# Mutating a minibinder against ribosomal protein L7ae

The target is 50S ribosomal protein L7ae from Oscillospiraceae.

Target sequence: MNRRLLSLLGIARKAGKLSLGSDAACEAALGGGCPLVLLASDLSPRTARAVSEAAARGKAETAVLRANMDEIGCAIGKRTGVLAVNDIGFAKKLLALNAED

Starting binder: DSEDKLFELLNKKIDEFVEYAKKNKFSEKFTKAGLTLIFIAVPFYEEPDYYENYEEEVRKSGLTEEERRYLERLKRRVKSQ

Predicted complex (target, then binder):
């Protein structure tokens, strides 16, 4: 489990830089201003495909988090399988942390 | 490690700032502007027009004199770091 990844997710939530849930995330990606959509590791393949397609249309990057919905819920105070990151600075750092071993 | 300590410090500063704003019944616009200032000092946050975004937020807002004075003091503290 990547503690720094989860810590930064919590910070991003407090900063108002996250849209939570598949509907809100797809809306954010399609509307522009959303560089990154994050998927929980235990998100259903059907939902993951739908969200990934919307993100691609909005030219948002997607990544599968090294965290499941329960871990995300503990980190940000709301259990969710999909998060849009609406700030490029947070998006870049979250991607870097998610890629670390 | 220093990054873990940075994240702990940011969480603490955000919580303290939000509680301070709530206690003084400051506006949500005040809180947003103050959080913007807190993130200026974050080493990984490389948004080049971040300070300009802060000034625009303050300029467009209907902040009280007390809110503006507090933010100006906070801005000076952040810039001196």
């Amino acid at each position: 489990m990547n503690r720094r990844l989860l810590s930064l997710l919590g910070i991003a939530r407090k900063a108002g830089k996250l849209s939570l849930g598949s509907d809100a995330a797809c809306e954010a990606a399609l509307g522009g201003g959303c560089p990154l959509v994050l998927l929980a590791s235990d998100l259903s393949p059907r939902t993951a495909r739908a969200v990934s397609e919307a993100a691609a249309r909005g030219k948002a990057e997607t990544a599968v988090l090294r965290a499941n919905m329960d871990e995300i819920g503990c980190a940000i105070g709301k259990r969710t399988g999909v998060l849009a990151v609406n700030d490029i600075g947070f998006a870049k750092k979250l991607l870097a942390l998610n890629a670390e071993d | 490690d220093s990054e873990d300590k940075l994240f702990e410090l940011l969480n603490k500063k955000i919580d303290e700032f939000v509680e301070y704003a709530k206690k003084n019944k400051f506006s949500e616009k005040f809180t947003k502007a103050g959080l913007t200032l807190i993130f200026i000092a974050v080493p990984f946050y490389e948004e080049p027009d971040y300070y300009e975004n802060y000034e625009e937020e303050v300029r467009k807002s209907g902040l009280t004199e007390e809110e503006r004075r507090y933010l100006e003091r906070l801005k000076r503290r952040v810039k001196s770091q």

All structures and binding outcomes here are computed predictions rather than measurements.

## 1. D1N/L10A

Q: What does D1N/L10A do to the starting binder, our first template?

A: The mutant is predicted to bind more weakly. Binder D1 forms a salt bridge with target R4, and L10, on helix 1, rests against target I11. The mutations remove a charge and shorten a hydrophobic side chain. Either could matter, and the model cannot place the mutant reliably.

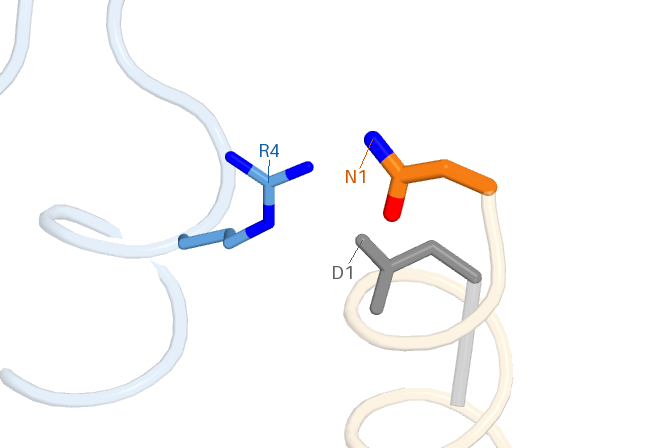
D1N near target R4, with the old side chain gray, the new one orange and target residues blue. Only one of the repeated predictions is pictured each time, with dashes for its possible hydrogen bonds; the text goes by what most predictions agree on, which may be fewer bonds.

## 2. P43F/Y45T

Q: How does P43F/Y45T fare?

A: Predicted affinity increases greatly. P43, on helix 2, has no lasting target contact, whereas F43 lies against target K93, whose long aliphatic stem can suit a ring. In the adjoining loop, T45 gives up Y45's contacts with target D87, G89 and F90. Binder K32 also gains contact with target A15. The new ring is a plausible cause, though the mutations are not tested separately. This mutant becomes the template.

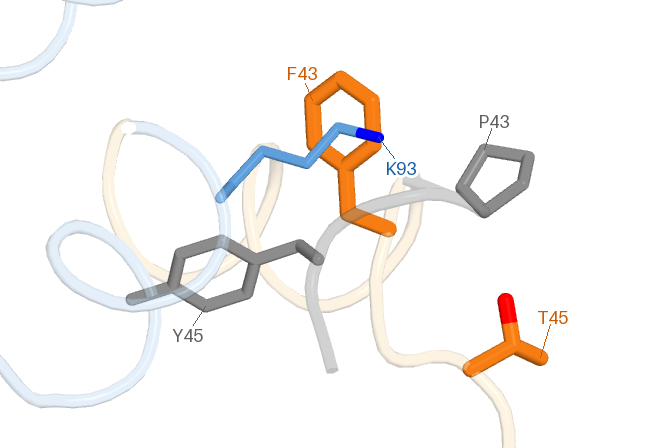
P43F/Y45T near target K93, with the old binder laid onto the new pose.

## 3. E3I/L10V/K32L/L35F

Q: What happens with E3I/L10V/K32L/L35F?

A: It scores far below the template, with an uncertain binding position. E3I removes helix 1's salt bridges from that position to target R4 and K93, and L10V shortens the side chain meeting target I11. On helix 2, K32 touches target A15 and G16, and L35 touches K14 and A15. Their replacements may fit poorly, but the blame cannot be divided.

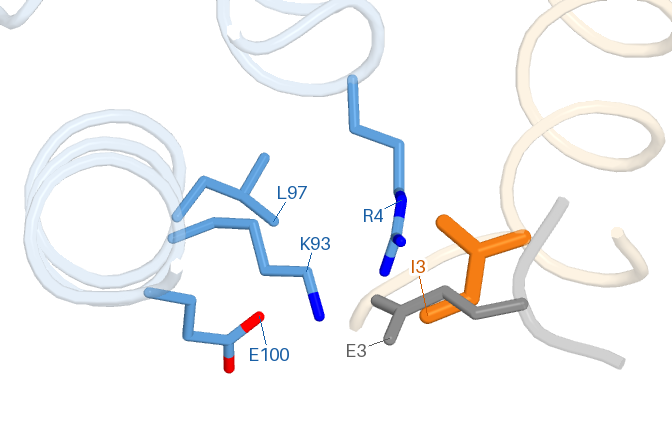
E3I with target R4, K93, L97 and E100.

## 4. E3Q/F7W/T36M/F43Q

Q: Where does E3Q/F7W/T36M/F43Q land?

A: Predicted affinity decreases. Binder Q3 trades its salt bridges for a hydrogen bond to target R4. W7 adds target L8 to F7's contacts with R4 and L97, while M36 keeps target K17 and reaches F90. Q43 still touches target K93. Losing the charge at 3 or the ring at 43 may outweigh the added contacts.

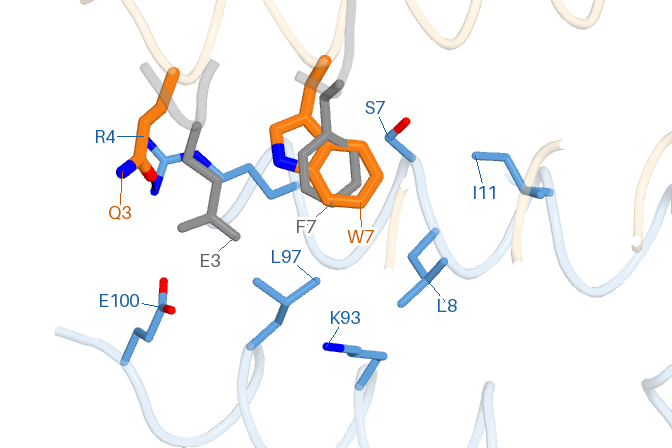
E3Q/F7W with target R4, L8, K93 and L97.

## 5. F7M/L10E

Q: What is the effect of F7M/L10E on helix 1?

A: The mutant is predicted to bind much more weakly. F7 lies against target R4 and L97, but M7 only grazes R4 and S7. E10 loses L10's contact with target I11, a nonpolar partner ill suited to a carboxylate. Binder D1 and D4 also lose their salt bridges to target R4, suggesting that the helix sits less snugly.

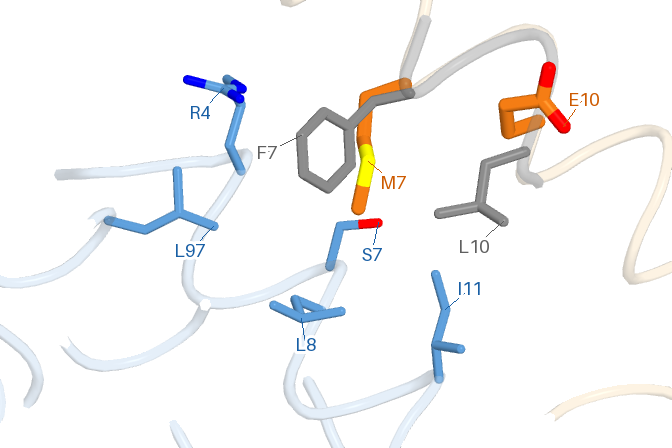
F7M/L10E with target R4, S7, I11 and L97.

## 6. E3R/K32V

Q: How does E3R/K32V compare with the template?

A: It is computed to be strongly unfavorable, and no dependable complex emerges. Binder R3 puts a positive charge where glutamate pairs with target R4 and K93. V32 is short and branched, and may not reach target A15 and G16 as lysine does.

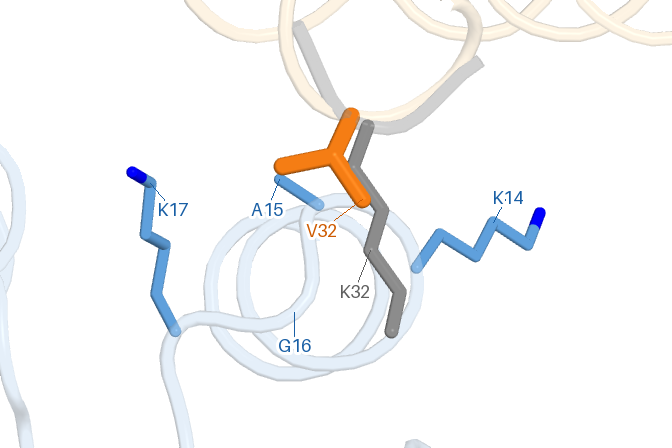
K32V near target A15 and G16, with the mutant laid onto the template's pose.

## 7. E3W/F7W/N11H/T36W

Q: What comes of E3W/F7W/N11H/T36W?

A: Predicted affinity is essentially unchanged, and the template stays. Binder W3 loses the salt bridges but still leans on target R4. W7 keeps target R4 and L97, H11 preserves N11's hydrogen bond to target S7, and W36 touches target D87 as well as K17. These positions seem to have room for large rings, and E3's charge is dispensable in this combination.

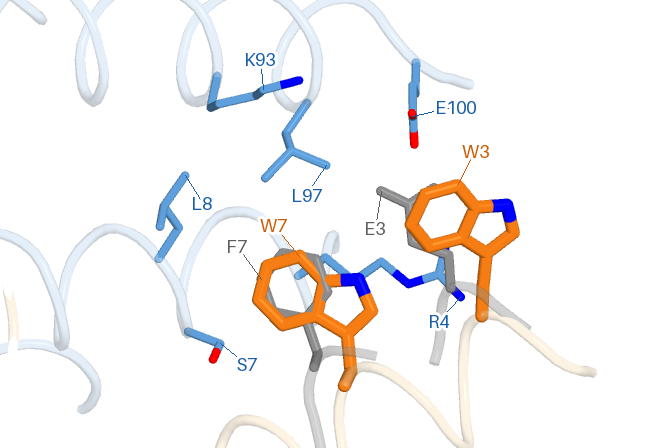
E3W/F7W with target R4, K93 and L97.

## 8. E3Q/F7D/K32T/F39D

Q: What does E3Q/F7D/K32T/F39D do?

A: The mutant scores far below the template and cannot be positioned with confidence. Binder F39, on helix 2, nestles among target L8, G89, F90 and K93, a largely nonpolar site where burying aspartate is probably costly. The other mutations alter contacts with target R4, L97 and A15, so F39D may not act alone.

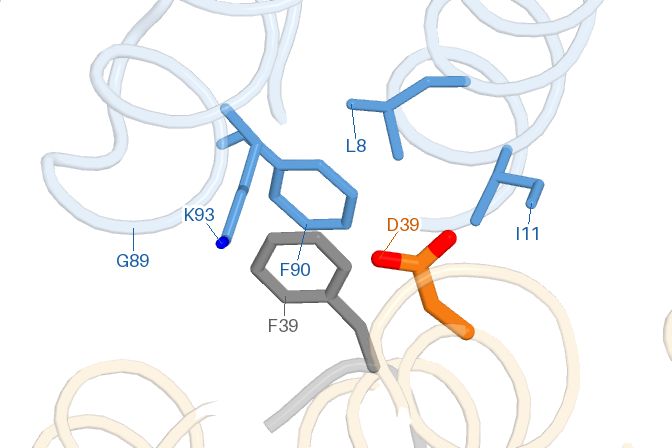
F39D with target L8, G89, F90 and K93.

## 9. I14A/F43Y

Q: How does I14A/F43Y fare?

A: It is predicted to bind more tightly and becomes the template. Binder A14 still touches target I11, and Y43 still lies against target K93, so the direct contacts do not explain the gain. A small adjustment in fit may be involved: Y50, on helix 3, swaps its hydrogen bond from target D87 to K92, and binder E3 loses its salt bridge to target R4.

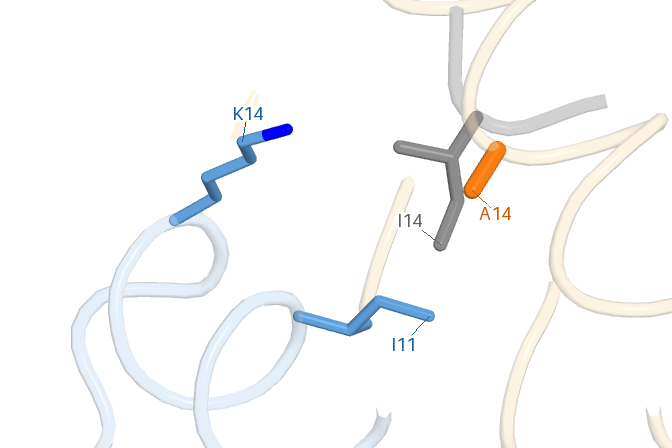
I14A with target I11 and K14.

## 10. F7L/Y43F

Q: What happens with F7L/Y43F?

A: The mutant scores about level with the template, which is kept. Binder F7 meets target R3, R4 and S7, while L7 meets R4 and L97. F43 touches target K93 just as tyrosine does. Neither the ring at 7 nor the hydroxyl at 43 appears essential, unless their effects cancel.

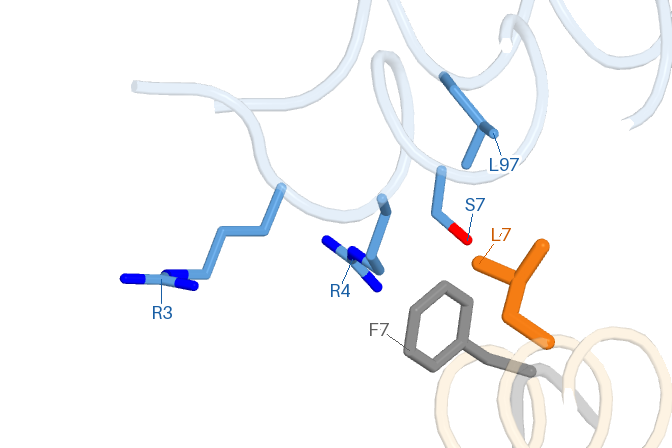
F7L with target R3, R4, S7 and L97.

## 11. E3L/K32M

Q: Where does E3L/K32M land?

A: Predicted affinity decreases sharply. Binder L3 loses the salt bridge to target K93 and only brushes R4. M32 keeps lysine's contacts with target A15 and G16, but the binder shifts, and its E57 loses a salt bridge to target K17. Since trial 7 tolerates an uncharged residue at 3, suspicion falls on K32M, which retains length but removes charge.

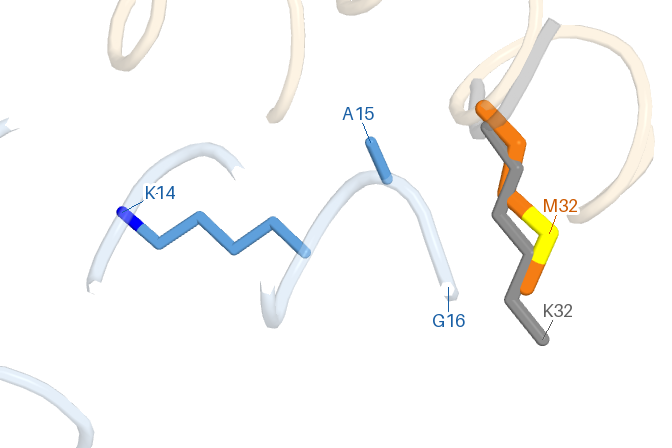
K32M with target K14, A15 and G16.

## 12. D4G/F39R/Y43W/E57Y

Q: What is the effect of D4G/F39R/Y43W/E57Y?

A: It is computed to be highly unfavorable, with no trustworthy pose. D4G and E57Y remove the acids that pair with target R4 and K17. F39R brings a positive charge to the nonpolar site beside target K93, and Y43W enlarges the neighboring ring. Any of these could contribute.

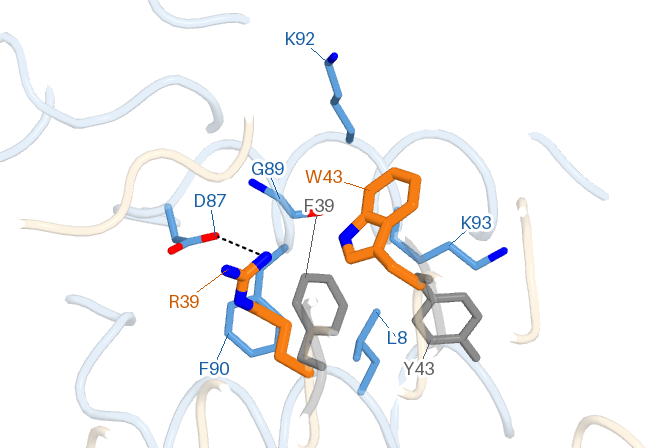
F39R/Y43W with target L8, F90 and K93.

## 13. N11E/F39M

Q: How does N11E/F39M compare with the template?

A: The mutant is predicted to bind far more weakly. Binder E11 retains the hydrogen bond to target S7. M39 keeps target F90 and reaches I11, but lets go of L8, G89 and K93. The salt bridge from binder E3 to target K93 also disappears. A flexible methionine probably fills this site less well than a flat ring.

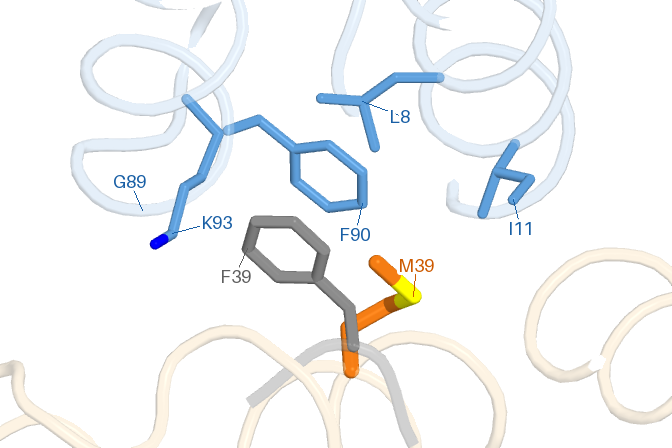
F39M with target L8, I11, G89, F90 and K93.

## 14. E3Q/F7T/K32L/Y43R

Q: What comes of E3Q/F7T/K32L/Y43R?

A: Predicted affinity falls steeply, and the binder's placement is unclear. Against target K93, the mutant loses an acid at 3 and swaps a ring for a like charge at 43. T7 offers less surface to target R4, and L32 again replaces the lysine beside target A15 and G16. No single cause stands out.

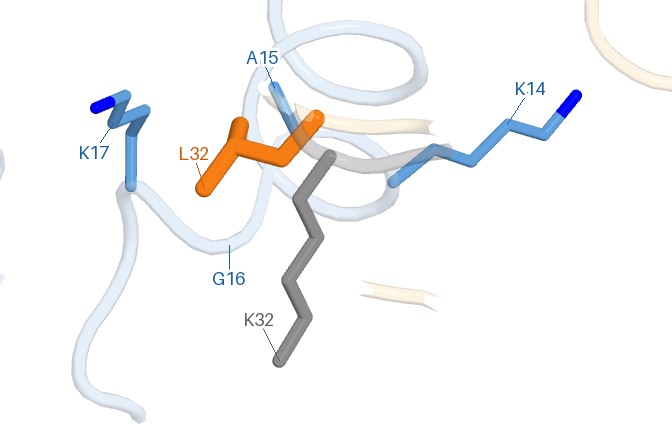
K32L near target A15 and G16, with the mutant laid onto the template's pose.

## 15. D4Q/E57W

Q: What does D4Q/E57W do?

A: It scores below the template. Binder Q4 still touches target R4, but a hydrogen bond replaces the salt bridge. W57, on helix 3, loses the salt bridge to target K17 and finds no stable partner. Binder E47 gains a salt bridge to target K92, apparently too little to compensate.

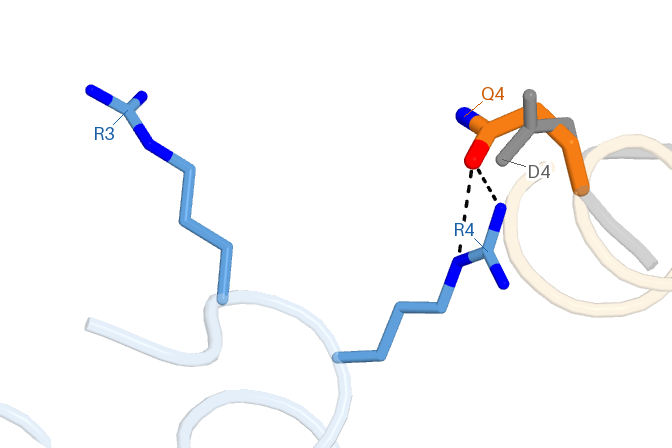
D4Q with target R3 and R4.

## 16. E3K/F7E

Q: How does E3K/F7E fare?

A: Predicted affinity holds about steady, so the template remains. Binder K3 loses the salt bridge to target K93 and only skims target E100. E7 gives up F7's contacts with target R3 and S7 but forms a salt bridge with R4. The new charge pair may offset the losses.

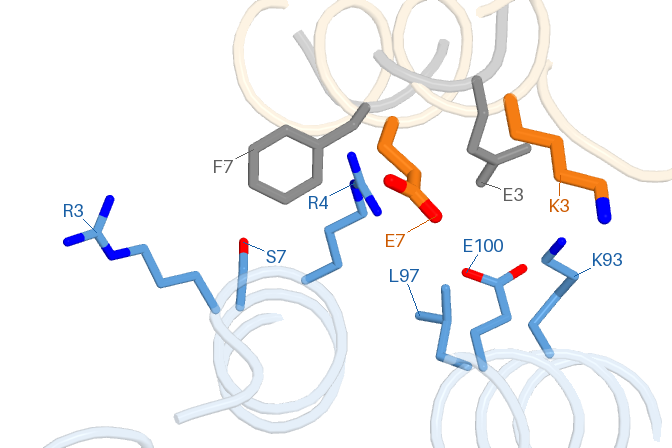
E3K/F7E with target R4, K93 and E100.

## 17. N11F/F39M

Q: What happens with N11F/F39M?

A: The mutant is computed to be very unfavorable. Binder F11 trades the hydrogen bond to target S7 for packing against S7 and I11. M39 again touches target I11 and F90 while losing L8, G89 and K93. With quite different residues at 11, this mutant and trial 13 both drop sharply, which points to their shared F39M.

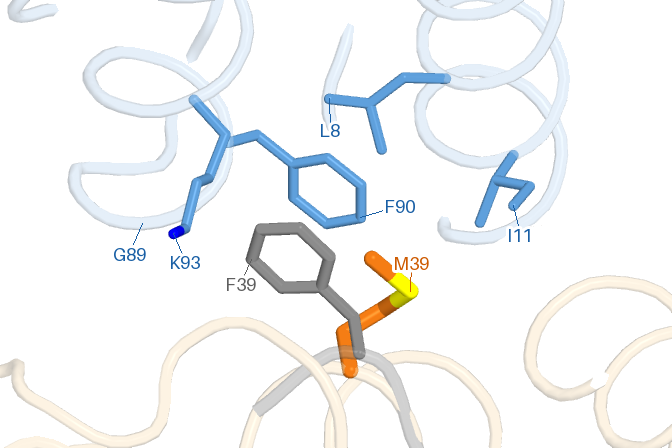
F39M with target L8, I11, G89, F90 and K93.

## 18. D1S/N11E/V18I/T45P

Q: Where does D1S/N11E/V18I/T45P land?

A: Predicted affinity increases, and this mutant becomes the template. Binder E11 keeps the hydrogen bond to target S7 and adds a salt bridge to target R3. S1 drops a marginal contact with target R4, I18 just reaches target K14, and position 45 still has no lasting target contact. The salt bridge is an appealing explanation, but it is not isolated. The result also supports F39M as the trouble in trial 13.

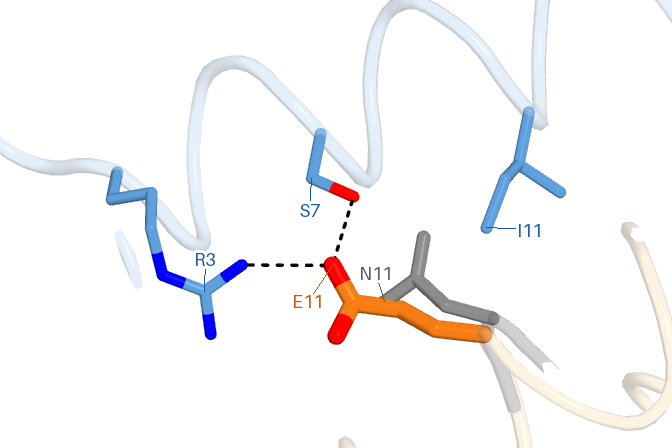
N11E with target R3, S7 and I11.

## What L7ae wants from a binder

The best design comes from trial 18. It differs from the start by D1S/N11E/I14A/V18I/P43Y/Y45P and is predicted to bind much more tightly, with a confidently modelled interface.

Final binder: SSEDKLFELLEKKADEFIEYAKKNKFSEKFTKAGLTLIFIAVYFPEEPDYYENYEEEVRKSGLTEEERRYLERLKRRVKSQ

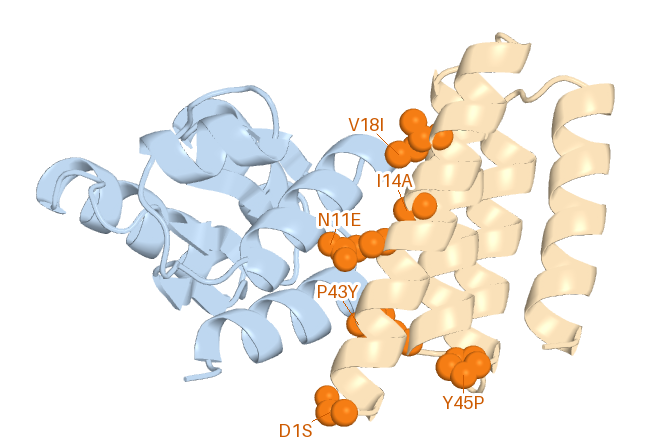
The final complex, with the target pale blue, the binder pale orange and side chains that differ from the start as orange spheres.

The predictions favor phenylalanine at binder position 39, set among target L8, G89, F90 and K93, and phenylalanine or tyrosine at 43, against K93. They also favor keeping binder L10 against target I11 and binder K32 against target A15 and G16. Binder L35, T36, F44 and Y50 extend the contact surface.

Around these, the predictions favor acids facing the target's basic residues: binder D4 with target R4, E57 with K17 and possibly E11 with R3. Binder positions 3 and 7 are more adaptable. In some combinations, 3 accepts tryptophan or lysine, and 7 accepts tryptophan, leucine or glutamate.

The changes to avoid are methionine or a charge at 39, replacing L10 or K32, and removing the acids at 4 and 57 together. Every mutant with such a change has lower predicted affinity, though each carries several mutations, so the role of any one position remains an inference.